User: How does this nanobody sit on its target, a carrier domain-containing protein from Pseudomonas?

Target: MEDKVLKLIEEAMEADEGTLSKGQSLDWDSIAVLTFMSLANERLDKNLSANRLNACKSVDDVIGLVTES

Starting nanobody: QVQLVESGGGLVQTGDSLRLSCAASGRSFGAIFIGWFRQAPGKERELVAAILWRIGVAYYADFAKGRFTISRDNAKNMLYLRMSSLKPEDTAVYYCAAFFFYKTGSTTERYDYWGQGTQVTVSS

Structure prediction before any mutation:
């Protein structure tokens, strides 16, 4: 699951595969957040809160949010 | 191919309300999200509000919360933005945009389609 979430974050940010790590600080714009929410729903069957996603500061924060829901 | 046509812009006074419409034609079913963006002179384009197409959940920029409402009519392929308590700083060209995944051969890429924009001017 964690590797799947990491790859979706990279896809949403249009970053090259393997450029993000789990401990990395996350600075993404609203288009990336919306894209990630859509990917999480489509590929992981998760309905994520935008407010909670915007509060995430790192890749680990996003992974934790996806795995708790 | 997707075509987006905005309408409803104009000149209004501070405190007024205005409703923008976006008519989508073509393959708007399959968008990952559709939303409204705005660009004021000398500024970068910024998100106002969007709807995630599959689940219908709305997302609002902080400046829009409590003042703007995004909605959709799936039967008519229409997206709406109702703006209230308008301020001079809301003056901008407002764009409707739709975002898709598109498969080109064996790769998948994100594509975006934009309308031509509609001018909203809020006088003091």
């Amino acid at each position: 699951m964690e590797d799947k979430v990491l790859k979706l974050i990279e896809e949403a940010m249009e970053a090259d595969e393997g450029t993000l790590s789990k401990g990395q600080s996350l600075d993404w714009d609203s288009i990336a957040v919306l894209t990630f929410m859509s990917l999480a729903n489509e590929r992981l069957d998760k309905n994520l809160s935008a407010n909670r996603l915007n509060a995430c500061k790192s890749v680990d924060d996003v992974i934790g949010l996806v795995t708790e829901s | 191919q997707v075509q987006l046509v905005e309408s409803g812009g104009g000149l209004v006074q501070t405190g007024d309300s205005l409703r923008l419409s976006c008519a989508a034609s073509g393959r708007s079913f399959g968008a990952i999200f559709i939303g409204w963006f705005r660009q004021a002179p000398g500024k970068e384009r910024e998100l106002v509000a969007a709807i995630l197409w599959r689940i219908g959940v709305a997302y609002y920029a902080d400046f829009a919360k409590g003042r703007f409402t995004i909605s959709r009519d799936n039967a008519k392929n229409m997206l709406y933005l109702r703006m209230s308590s308008l301020k001079p700083e809301d003056t901008a060209v407002y764009y409707c945009a739709a975002f898709f995944f598109y498969k080109t051969g064996s790769t998948t890429e994100r594509y975006d389609y934009w309308g031509q924009g509609t001018q909203v001017t809020v006088s003091s």

Reply: Every structure and outcome here is predicted, and none is measured. Numbering is sequential along each chain, not by an antibody scheme.

The binder covers a helical face of the target. Its Phe33 in CDR1 lies against target Ile31, Leu34 and Thr35, while Tyr59 in CDR2 touches target Leu34 and hydrogen-bonds to target Asn54. From CDR3, Phe99 meets target Ile31, Phe101 rests on target Thr35 and Leu39, and Arg110 forms a salt bridge with target Glu14.

User: What do the binder replacements Ile32Leu and Phe33Leu do?

Reply: Computed binding goes down. In the parent, meaning the best design so far, Ile32 rests on target Thr35 and Ser38, next to Phe33. The variant has no reliable placement, so its contacts are unknown. Both replacements remain hydrophobic, which suggests that shape matters here.

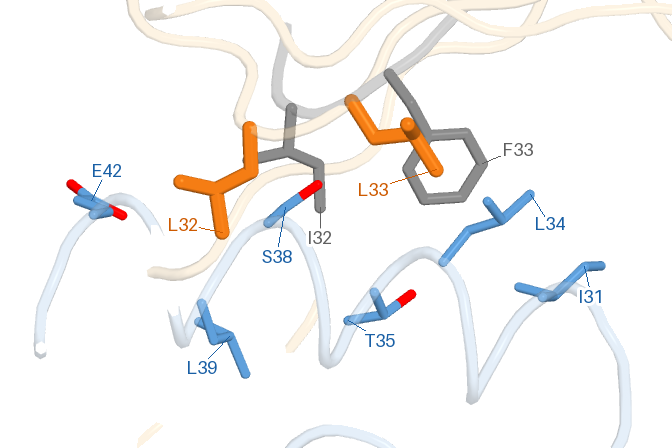
Ile32Leu and Phe33Leu near target Ile31, Leu34, Thr35 and Ser38, with old side chains gray, new ones orange and target residues blue. Throughout, dashed lines are the polar contacts of just the one model drawn; the description keeps to bonds found in a majority of the models.

User: What about Val57Thr with Thr107Arg?

Reply: This step sends computed binding up, and both replacements enter the parent. Binder position 57 makes no lasting contact before or after. Thr107 has none either, but Arg107 reaches target Glu11 and hydrogen-bonds to the backbone of target Ala15. A long, positive side chain plausibly suits this acidic stretch, though the step does not isolate it.

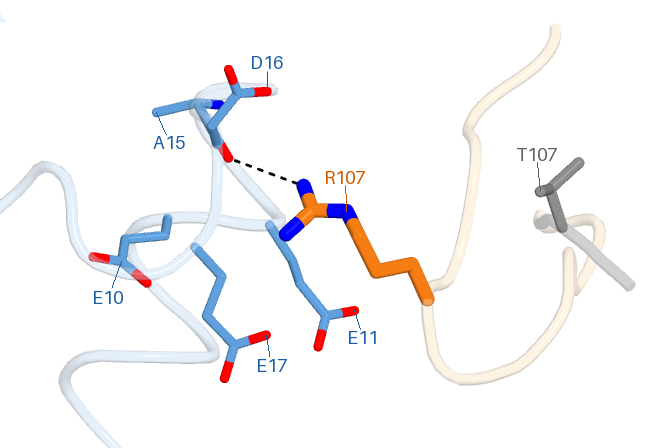
Thr107Arg near target Glu11, Ala15 and Asp16, with the old binder laid onto the new pose.

User: And Arg107Asn with Arg110Tyr?

Reply: Computed binding falls. Binder Asn107 loses the arginine's contacts. The parent's Arg110 pairs with target Glu14 and hydrogen-bonds to target Thr35 and the Ala12 backbone, whereas tyrosine only grazes target Glu14 and Ile31. Losing positive charge beside an acidic surface is a likely cause.

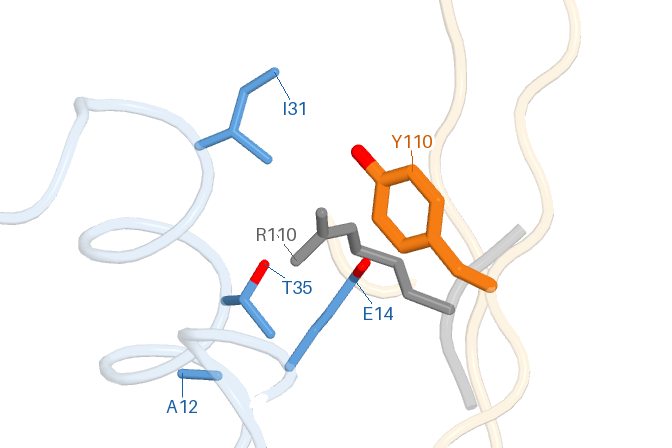
Arg110Tyr beside target Ala12, Glu14, Ile31 and Thr35.

User: How do Phe33Ile and Arg107Leu fare?

Reply: They bring computed binding down. The binder gives up the ring lying on the target helix and the arginine bonded to target Ala15, and the variant cannot be placed with confidence. Either loss could be responsible.

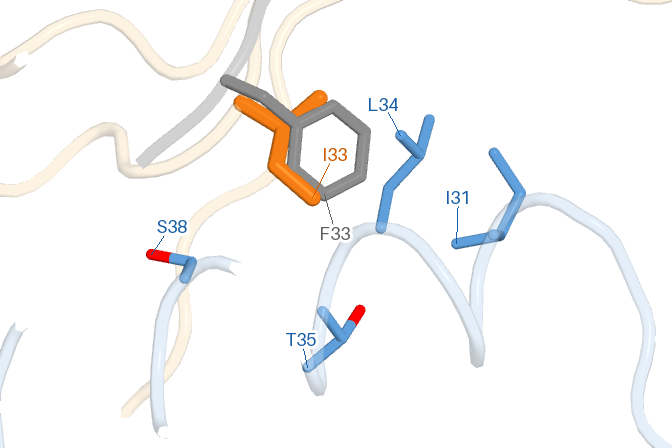
Phe33Ile with target Ile31, Leu34, Thr35 and Ser38.

User: What does Phe33His do alone?

Reply: Computed binding goes down, and the docking is uncertain. Histidine keeps a flat ring but is smaller and more polar, so it probably makes a poorer partner for target Ile31 and Leu34.

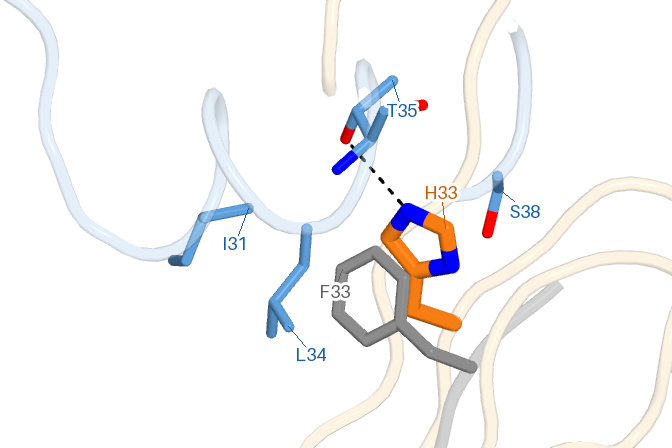
Phe33His near target Ile31, Leu34 and Thr35.

User: And Phe33Ser?

Reply: Here computed binding drops sharply. No dependable pose emerges, but a small hydroxyl side chain presumably cannot cover the hydrophobic surface that phenylalanine does. This single replacement shows how much the prediction relies on binder position 33.

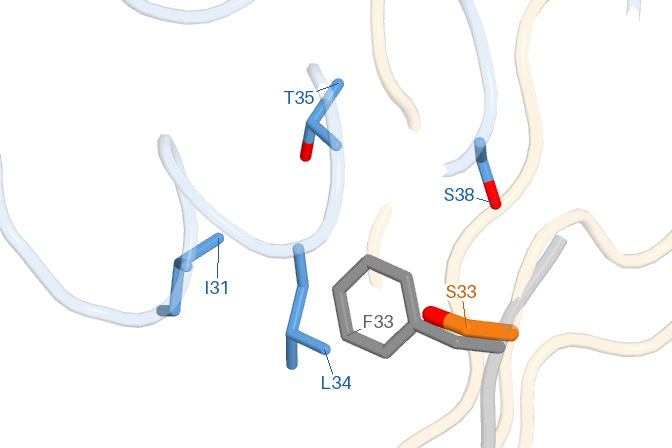
Phe33Ser beside target Ile31, Leu34 and Thr35.

User: What happens with Tyr59His and Arg110Tyr?

Reply: The pair lowers computed binding. The parent's Tyr59 touches target Leu34 and Ala50 and hydrogen-bonds to target Asn54, while its Arg110 supplies the salt bridge. Histidine has less reach and tyrosine lacks the charge, but without a trustworthy pose these remain only possible reasons.

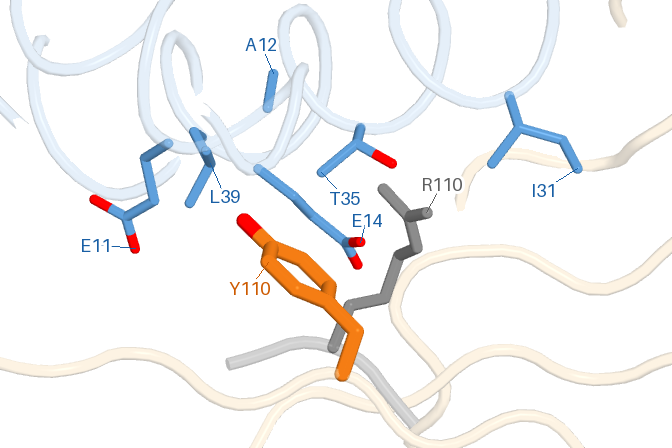
Arg110Tyr among target Ala12, Glu14, Ile31 and Thr35.

User: How about Phe33Asn with Thr108Asp?

Reply: Computed binding goes far down, with no settled placement. Asparagine puts a polar amide where the binder's ring meets the helix. The parent's Thr108 hydrogen-bonds to target Arg43; aspartate might pair with that residue, but it also brings negative charge near an acidic region. The effects cannot be separated.

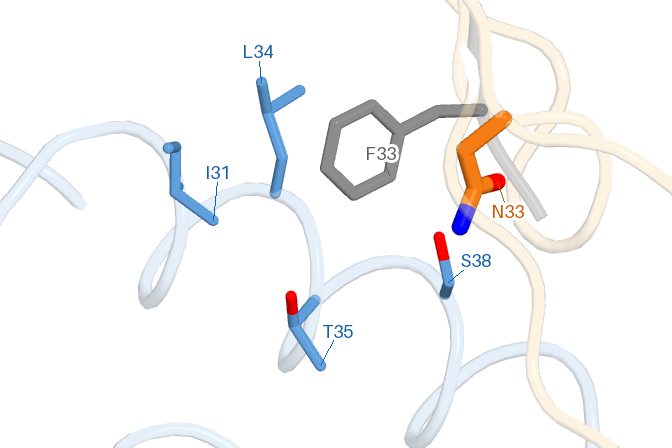
Phe33Asn near target Ile31, Leu34 and Thr35, with the variant laid onto the earlier design's pose.

User: And Phe33Thr with Phe101Ser?

Reply: A large fall in computed binding follows. In the parent, these rings together span target Ile31, Leu34, Thr35, Ser38 and Leu39. Small polar residues would probably leave much of that face bare, although the variant's position is too uncertain to tell.

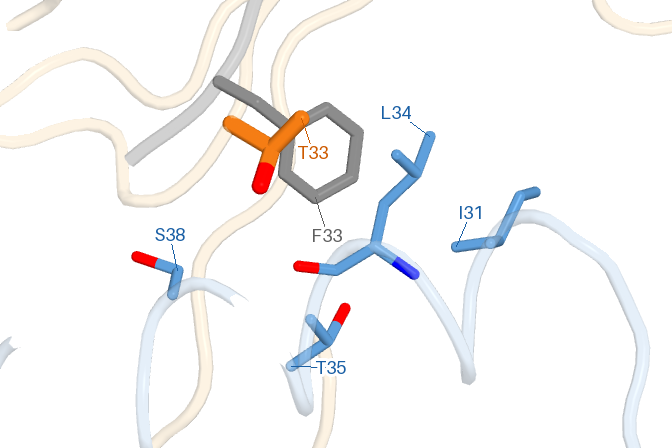
Phe33Thr with target Ile31, Leu34, Thr35 and Ser38.

User: What comes of Ile32Phe and Phe101Leu?

Reply: Computed binding holds about level, so the parent stays. Binder Phe32 settles against target Ser38 and Glu42, where isoleucine only brushes the serine, and binder Leu101 keeps contact with target Thr35 and Leu39. Elsewhere, the binder's Arg54 and Arg107 lose hydrogen bonds, so gains and losses may cancel.

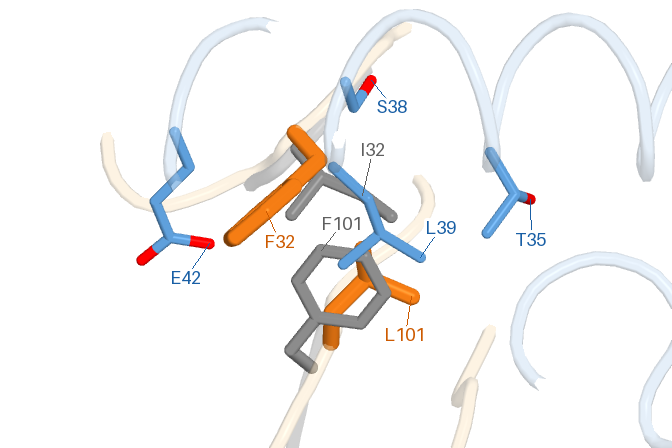
Ile32Phe and Phe101Leu near target Thr35, Ser38, Leu39 and Glu42.

User: What if Phe101Leu comes with Glu109Arg?

Reply: Computed binding goes up, and both are carried forward. The parent's Glu109 sits close to target Glu14, negative beside negative. Arginine makes no stable contact there, so any benefit from it may be relief of repulsion. Binder Leu101 retains only target Leu39, while binder Ile32 regains contact with target Thr35 and a backbone hydrogen bond to target Ser38. Neither replacement is tested alone.

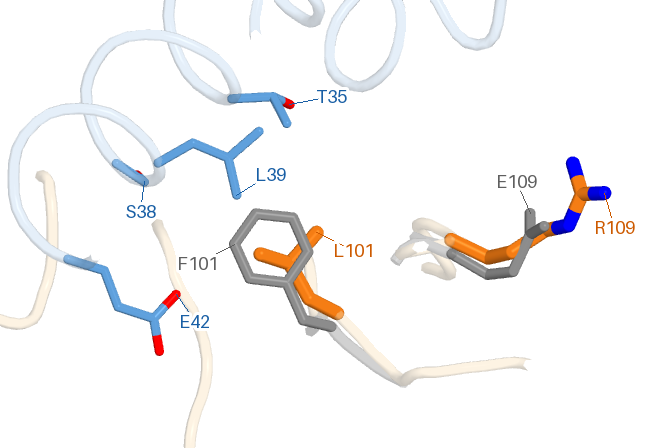
Phe101Leu and Glu109Arg with target Thr35, Ser38, Leu39 and Glu42.

User: How do Phe33Ser and Thr108Asn compare with that parent?

Reply: They take computed binding steeply down. Binder Ser33 hardly reaches target Leu34 and loses target Ile31. The parent's Thr108 hydrogen-bonds to target Glu11 and Arg43, whereas asparagine engages only the glutamate. Since Phe33Ser alone is so costly in an earlier parent, the missing ring is probably the main cause.

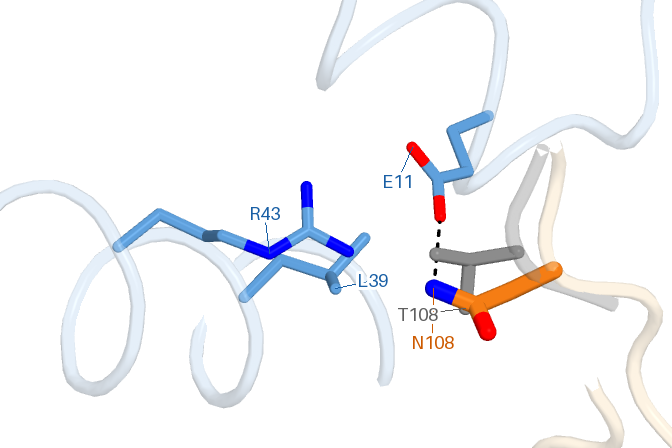
Thr108Asn beside target Glu11, Leu39 and Arg43.

User: What about Phe33Tyr with Leu52Ile?

Reply: Computed binding goes down by a wide margin. Binder Tyr33 gains a hydrogen bond to target Thr35 but leaves target Ile31, as does binder Phe99. At binder position 52, isoleucine keeps target Met37 and Ser38 but loses target Leu34. The new bond apparently fails to repay the lost hydrophobic contact, whichever replacement causes that loss.

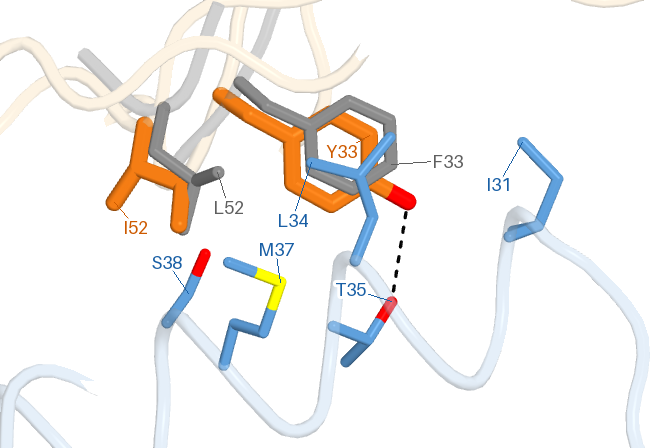
Phe33Tyr and Leu52Ile near target Ile31, Leu34, Thr35 and Met37.

User: And Arg54Leu with Arg107Gln?

Reply: This step reduces computed binding. The parent's Arg54 hydrogen-bonds to target Asn41, and its Arg107 to the backbone of target Ala15. Leucine merely skims that asparagine, and glutamine makes only faint contact with target Asp16 and Glu17. The lost bonds and the lost charge may both count.

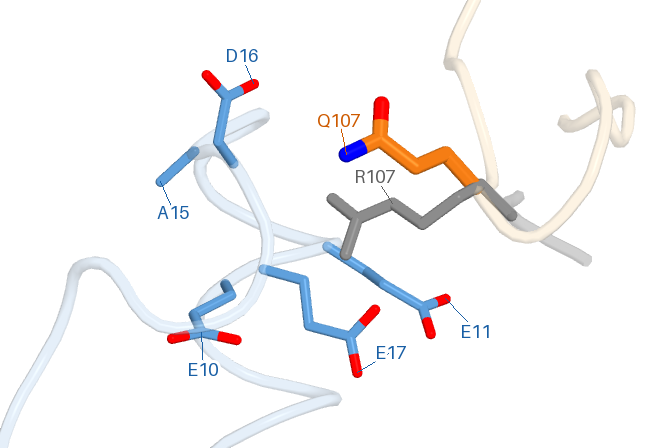
Arg107Gln near target Glu11, Ala15, Asp16 and Glu17.

User: What does Phe99Tyr do?

Reply: It raises computed binding and joins the parent. Either ring lies against target Ile31, and the added hydroxyl shows no hydrogen bond to the target. The binder even loses Ile32's backbone bond to target Ser38 and Leu47's contact with target Ser30. The contacts do not explain this gain.

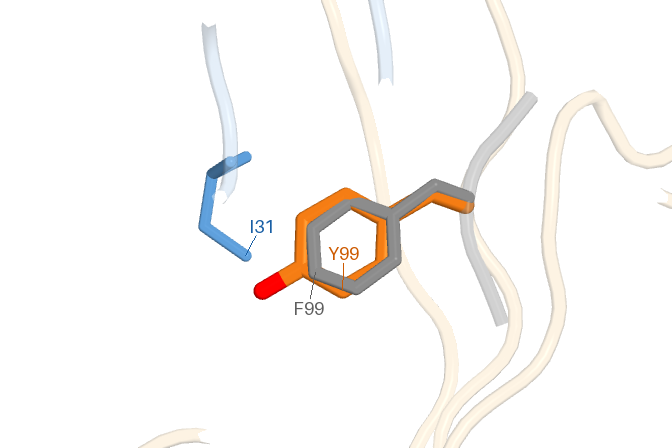
Phe99Tyr beside target Ile31.

User: How do Arg54Phe and Arg110Ser turn out?

Reply: Computed binding falls a long way. Binder Arg54 only grazes target Asn41 in this parent, and phenylalanine finds no steady partner. Binder Ser110 still hydrogen-bonds to target Glu14, but the salt bridge and the contacts with target Ala12, Ile31 and Thr35 disappear. That makes Arg110Ser the likelier cause, without proving it.

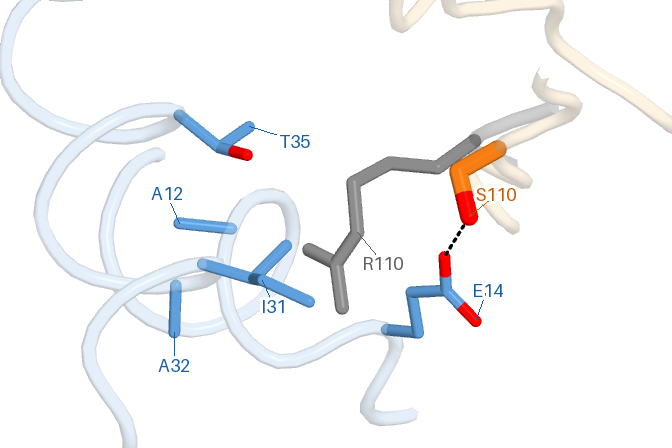
Arg110Ser among target Ala12, Glu14, Ile31 and Thr35.

User: And Tyr99Pro with Arg109Thr?

Reply: Computed binding goes down heavily. Binder Pro99 loses target Ile31, while binder position 109 stays at the fringe of target Glu14 with either residue. Contacts also vanish at the binder's Ile32, Ala50 and Tyr59, though its Leu52 and Ser106 gain some. Proline removes the aromatic ring and restricts the backbone, so it may reshape CDR3 and shift the binder.

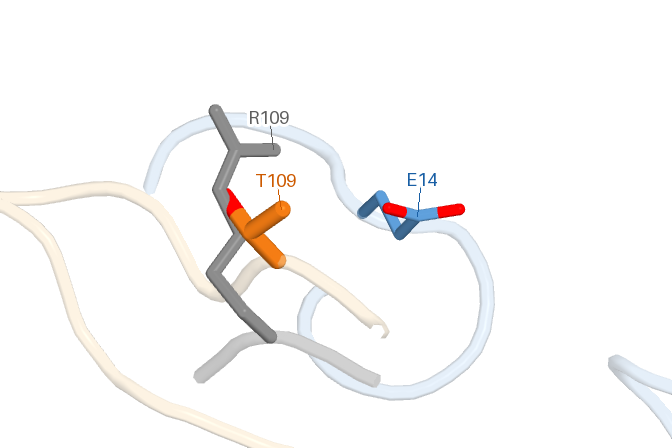
Arg109Thr beside target Glu14.

User: Which design comes out best overall?

Reply: It is the one carrying Val57Thr, Phe99Tyr, Phe101Leu, Thr107Arg and Glu109Arg. Its computed binding is far above that of the start, and its interface is predicted with confidence.

Final nanobody: QVQLVESGGGLVQTGDSLRLSCAASGRSFGAIFIGWFRQAPGKERELVAAILWRIGTAYYADFAKGRFTISRDNAKNMLYLRMSSLKPEDTAVYYCAAYFLYKTGSRTRRYDYWGQGTQVTVSS

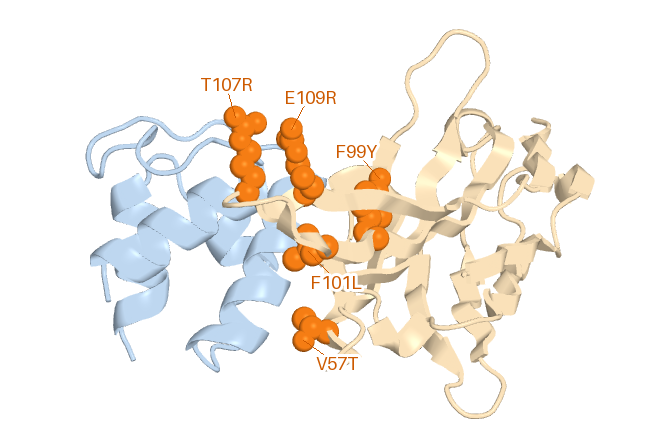
The whole final complex, with the target pale blue, the binder pale orange and side chains that differ from the start as orange spheres.

User: What does this target want from a binder?

Reply: The predictions favor close hydrophobic cover of target Ile31 and Leu34. Binder Phe33 is central: every variant that replaces it has lower computed binding, although only histidine and serine are tested alone. Around it, the binder's Phe37 and Tyr99 meet target Ile31, and its Leu47, Ala50 and Tyr59 meet target Leu34, with Tyr59 also hydrogen-bonding to target Asn54. Tyrosine is preferred to phenylalanine at binder position 99 for no visible reason, and leucine appears sufficient at binder position 101, against target Leu39.

They also favor positive charge in CDR3, facing the target's acidic stretch. Binder Arg110 links target Glu14 to the helical patch, and binder Arg107 forms a salt bridge with target Asp16 in the final design. Both positions seem to need arginine's length and charge, though the evidence comes from paired replacements.

The predictions argue against small or polar residues at binder position 33, against removing those arginines and, more tentatively, against an acidic residue at binder position 109 or proline at 99. They favor keeping the hydrophobic patch covered over trading part of it for an extra hydrogen bond.